Minibinder substitutions against a type I restriction modification DNA specificity domain-containing protein from Pseudomonadota

Target sequence: MKMTLATIAEVRMGYSFRSRLEADAQGDVAVIQMKDIDDANLLHPEGLVRVQMPDLKDRHLVQAGDLLFRSRGATNSAALVGDGLGRAVLAAPMLLIRPQTEVVEPAYLQWFINHPSTQATLAGQAAGTAVKMIGKGVLHHLKVVLPPLEKQRRIVEVAQLALREAALLEELRGRRKALLEGILLRSAEETR

Starting binder, 91 residues: SNINYEKFDFEELMYAAVMLIEQANDYREEAPKSGEAKKELKEFAERLKKGFEKALKKYKKMPNSDEVEDNIGQLEEHIEGFNELLEELDQ

The site consists mostly of target loops. Binder helix 1 lies across the target's nonpolar M13, A92, P93, V131 and M133 and forms salt bridges with its R20 and R72. Helix 3 presents acidic side chains to target R18 and R59, and both helices meet the target loop running from Y15 to R20.

All structures and outcomes here are computed rather than measured, with effects on binding read from modelled complexes and the scores of their interfaces.

1. The round combining D70E and E84W, both in binder helix 3, is inferior by the score to the starting design. Originally, D70 forms a salt bridge with target R59 and a hydrogen bond with target H60, while E84 pairs with target R18. Lengthening one acid and replacing the other with a bulky aromatic may disturb both attachments, but the variant cannot be placed reliably enough to tell.

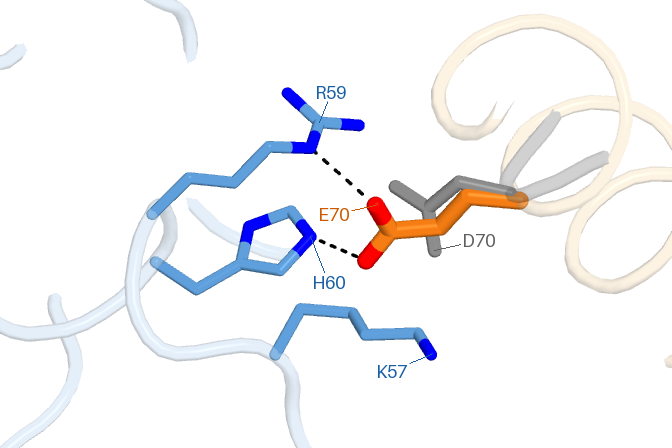
D70E is shown near target K57, R59 and H60, with the old side chain gray, the new one orange and target residues blue. The close-ups each come from a single predicted structure, whose polar contacts are dashed; only those that persist from model to model count as bonds in the text.

2. Y15W in helix 1 and E77Y in helix 3 are together predicted to be deleterious. The tryptophan keeps target P93 and M133 but leaves R72 and V131 for M13, S71 and L95. Binder Y77 trades a salt bridge to target R18 for packing against F17 and R18 and backbone hydrogen bonds with R18. Binder M14 loses target S16 and binder V18 loses target A92, suggesting that helix 1 sits less well in this variant.

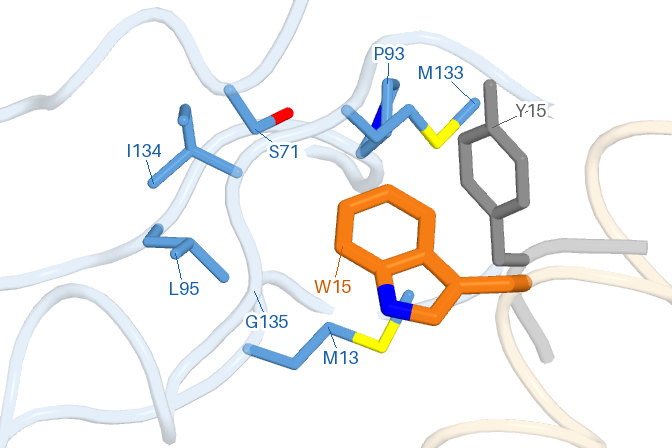
Binder Y15W is shown among target M13, S71, P93, L95 and M133.

3. Pairing L20A in helix 1 with E77Y gives a design inferior by the score to the start. Neither side chain at binder position 20 touches the target consistently, and Y77 again engages target F17 and R18. Elsewhere, binder M14 loses its packing with target S16, and binder D70 and H78 lose hydrogen bonds to target H60 and the S16 backbone, respectively. Those losses may outweigh the tyrosine's contacts, though either substitution could cause them.

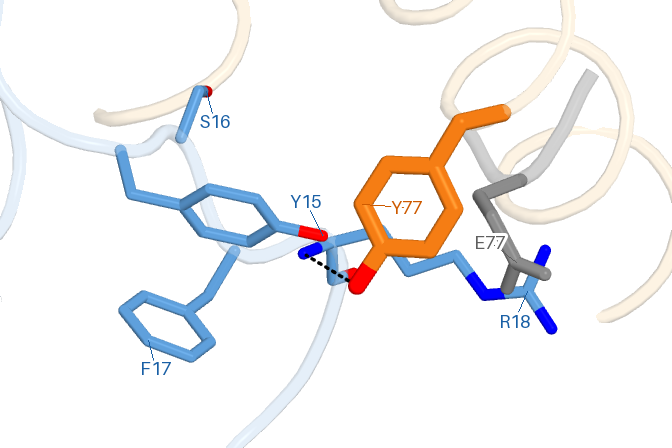
Binder E77Y appears beside target Y15, S16, F17 and R18.

4. V18I in helix 1 and D66N in helix 3 are predicted to be beneficial as a pair, and both are carried forward. Where valine touches target A92, the larger isoleucine also reaches P93, a reasonable match for this nonpolar patch. Binder N66 rests against target R59, whereas D66 has no lasting partner. Hydrogen bonds also appear from binder Y15 to target R72 and from binder Q74 to the target S16 backbone, although binder H78 stops packing against S16. Neither substitution can be credited alone.

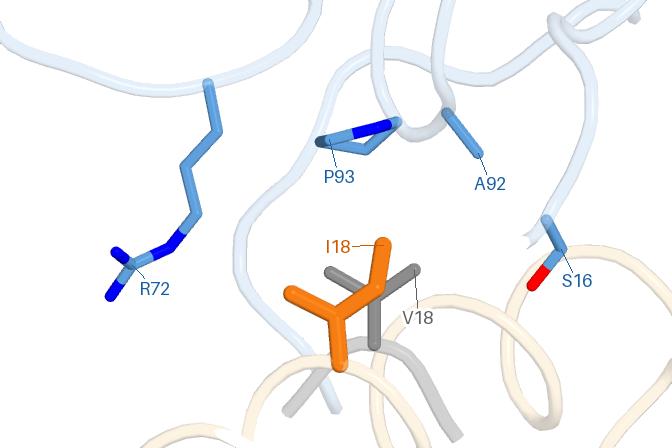
Binder V18I is drawn with target S16, R72, A92 and P93.

5. With E11Y in helix 1 and E84Y in helix 3, the binder is far inferior by the score to the best design so far. E11 normally lies against target M13 and K136 and hydrogen bonds to the K136 backbone, while E84 pairs with target R18. Large, uncharged rings may be poor stand-ins for these carboxylates, but the modelled complex is too uncertain to show what they do.

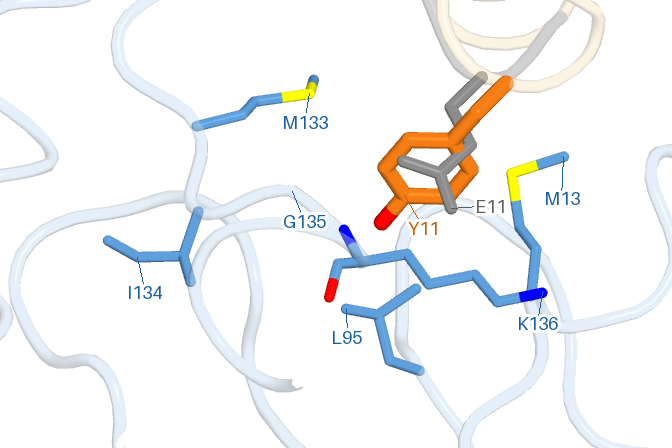
Binder E11Y is shown near target M13, G135 and K136.

6. The helix 1 pair E11L and I21T is predicted to be strongly deleterious. Leucine's side chain cannot reproduce the glutamate's hydrogen bond to the target K136 backbone, and threonine offers less nonpolar surface than isoleucine to target R18 and S19. Either loss could matter, though with no dependable placement of the binder this is an inference from chemistry.

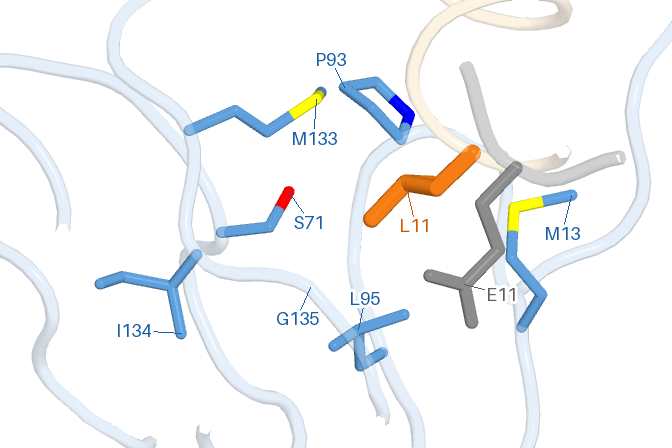
Binder E11L appears with target M13, L95, M133 and G135.

7. Y15W and E77Y, now made alongside I18 and N66, give a design superior by the score, and both are kept. Binder W15 gives up the tyrosine's contacts with target R72 and P93 and lies along V131, M133, I134 and G135. Binder E77 only grazes target R18 in this background, whereas Y77 packs against target Y15, F17 and R18 and makes backbone hydrogen bonds with R18. Binder H78 regains its packing with target S16, while binder F8 and F10 lose target V131 and M13. The reversal from round 2 shows that context matters: perhaps I18, by covering target P93, steers the tryptophan to a better position, and there is no longer a salt bridge to sacrifice at 77.

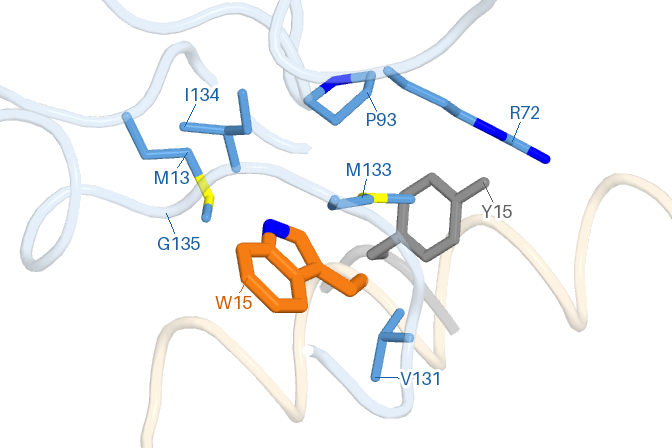
Binder Y15W is drawn with target R72, P93, V131, M133, I134 and G135.

8. W15F with the reversion Y77E is inferior by the score to the best design so far. The smaller ring touches only target P93 and M133. Glutamate restores the salt bridge to target R18 but forfeits the tyrosine's packing and backbone hydrogen bonds, and binder Q74 and H78 stop packing against target S16. Binder F10 recovers target M13, yet the thinner coverage of the two target loops probably counts for more.

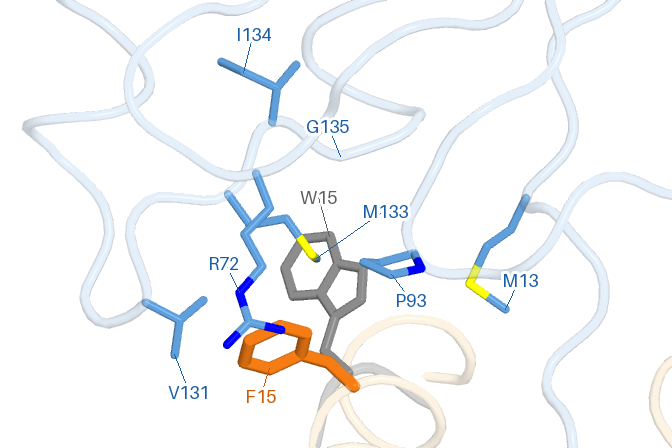
Binder W15F is shown beside target P93, V131, M133 and G135.

9. The prediction for M19F in helix 1 with G73N in helix 3 is beneficial, and both join the best design so far. Methionine touches only target V131, while phenylalanine adds R72 and M133, plausibly because a flat ring suits both arginine and methionine. Binder position 73 makes no consistent target contact before or after, but replacing glycine could steady the helix, so the gain cannot be assigned to F19 alone.

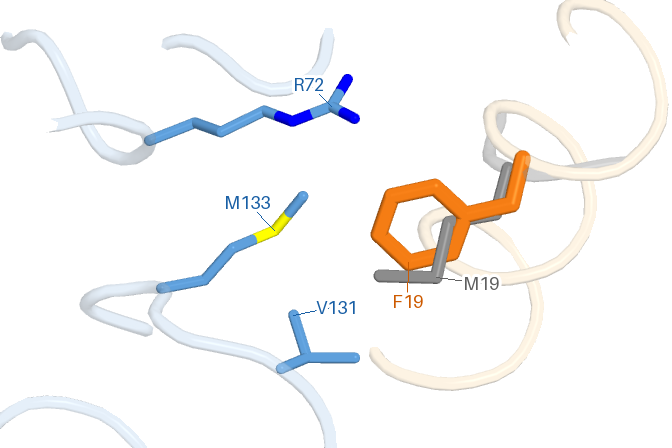
Binder M19F appears with target R72, V131 and M133.

10. M14F and N25M, both in helix 1, leave the design far inferior by the score. Each position keeps its target partners, M13 and S16 for F14 and R20 for M25. The losses lie elsewhere: binder I18 leaves target A92, binder F19 leaves target M133, and Y77 loses its hydrogen bond to the target R18 backbone. The added bulk may shift the binder enough to loosen those contacts.

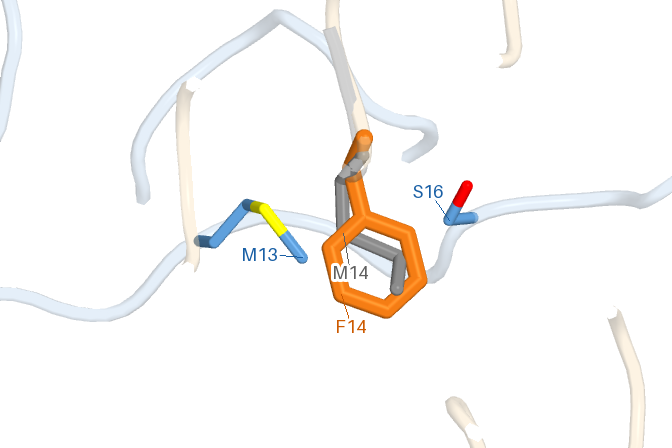
Binder M14F is drawn next to target M13 and S16.

11. A31S, in a binder loop, and Y77H are jointly predicted to be deleterious. Position 31 has no regular target partner in either form. Histidine only brushes target Y15 and R18, lacking the tyrosine's F17 packing and backbone hydrogen bonds. The smaller ring seems the likelier cause, although an indirect effect of the serine is possible.

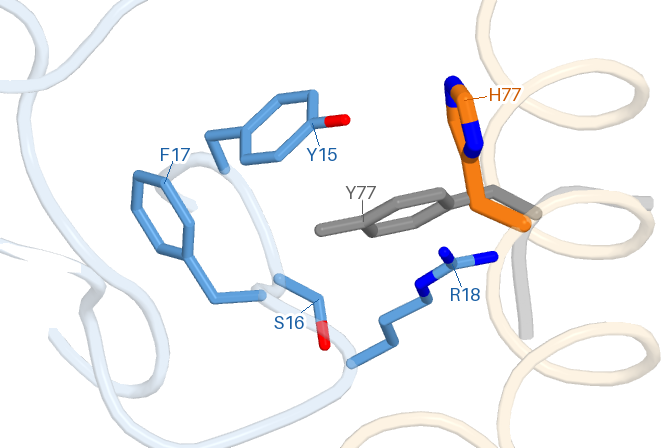
Binder Y77H is shown with target Y15, S16, F17 and R18.

12. Introducing I21K and E29R into helix 1 is inferior by the score. Lysine preserves the packing against target R18 and S19 and adds a hydrogen bond to the F17 backbone. At binder position 29, however, a salt bridge with target R20 becomes a close approach of two positive charges. Repulsion from this arginine-bearing loop is a plausible explanation.

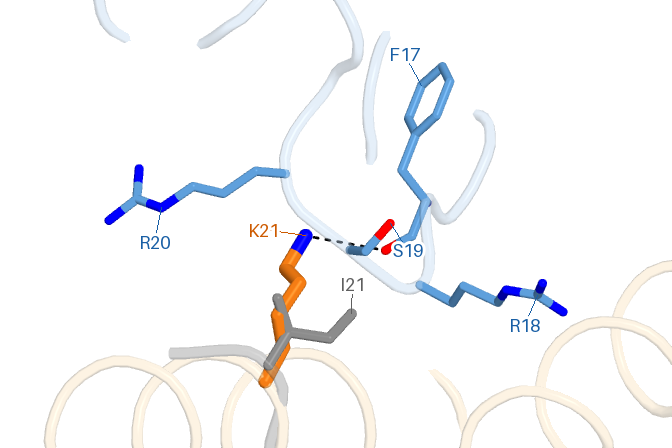
Binder I21K appears beside target F17, R18, S19 and R20.

13. Together, I21F and Y77A are predicted to be strongly deleterious. Phenylalanine still meets target R18 and S19, but alanine retains only the tyrosine's packing against R18. Binder F19 and N25 lose target R72 and R20, respectively, binder H78 switches its hydrogen bond from the backbone of target S16 to that of F17, and binder R28 approaches the like-charged target R20. More bulk on one side of the loop and less on the other may alter how it sits between the helices.

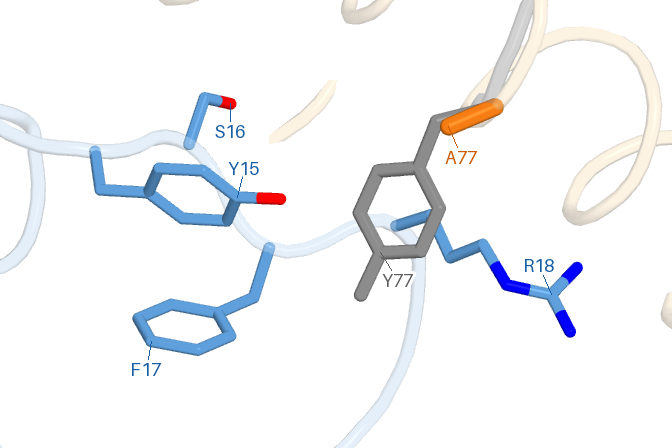
Binder Y77A is drawn with target Y15, S16, F17 and R18.

14. A design carrying I21V and Y77E is far inferior by the score. Valine keeps target S19 but no longer reaches R18, and glutamate again replaces the tyrosine's broad contact with a salt bridge to R18. The drop exceeds that of round 8, hinting that isoleucine's reach matters, though the two rounds also differ at other positions.

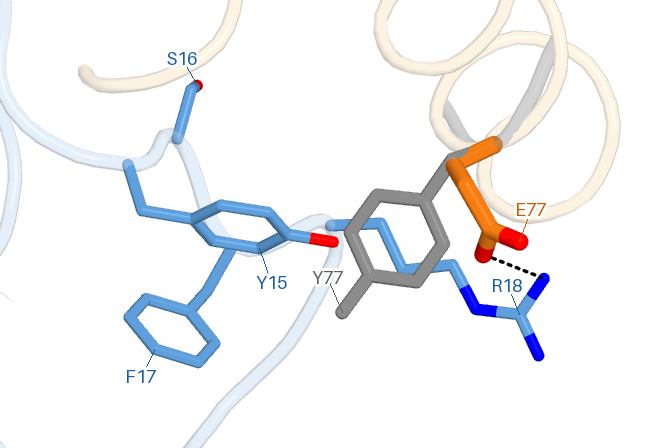
Binder Y77E is shown near target Y15, S16, F17 and R18.

15. For W15M in helix 1 with H78D in helix 3, the predicted effect is strongly deleterious. In the best design so far, W15 lies against target M133 and G135, while H78 hydrogen bonds to the side chain and backbone of target S16 and packs against S16 and R18. The variant has no trustworthy modelled position, so losing the two rings' contacts is only a plausible cause.

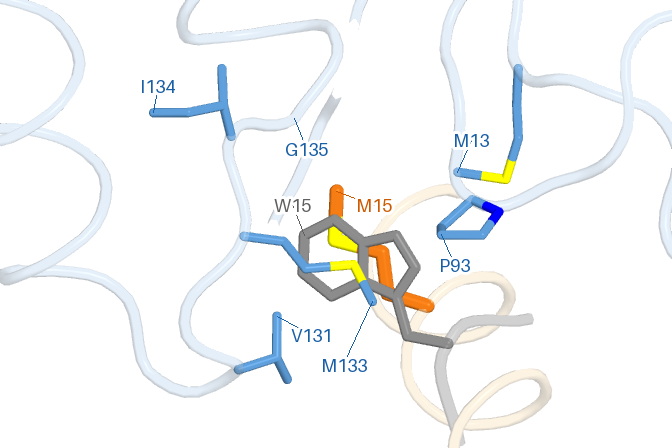
Binder W15M appears among target V131, M133, I134 and G135.

The best design overall comes from round 9 and carries Y15W, V18I, M19F, D66N, G73N and E77Y. It is far superior to the start by the score, and its interface is predicted with confidence.

Final sequence: SNINYEKFDFEELMWAAIFLIEQANDYREEAPKSGEAKKELKEFAERLKKGFEKALKKYKKMPNSNEVEDNINQLEYHIEGFNELLEELDQ

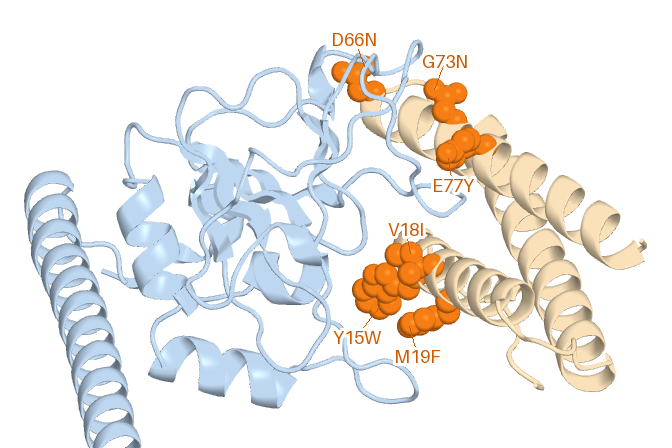
The whole final complex is shown with the target pale blue, the binder pale orange and side chains that differ from the start as orange spheres.

On binder helix 1, the predictions favor a nonpolar face: W15 against target M133 and G135, I18 against target A92 and P93, and F19 against target R72, V131 and M133. Medium-sized M14 and I21 complete that face, and every pair that alters either fares worse. On helix 3, they favor a large aromatic, Y77, with the hydrogen bonding Q74 and H78 along target Y15 to R18. The W15 and Y77 pair is favored only once I18 and N66 are present.

Around this core, the modelled interface matches a basic target with acids. Binder E22 pairs with target R72, E29 with R20, E69 with K57 and R59, D70 with R59, and E80 and E84 with R18. Binder E11 holds the target K136 backbone, and the neutral N66 hydrogen bonds to target R59. Because substitutions come in pairs, preferences at single positions remain inferences. The predictions nonetheless argue against positive charge near target R20, extra bulk at binder 14 and 25 together, shrinking W15 or Y77 in the final background, and replacing E11, H78 or E84.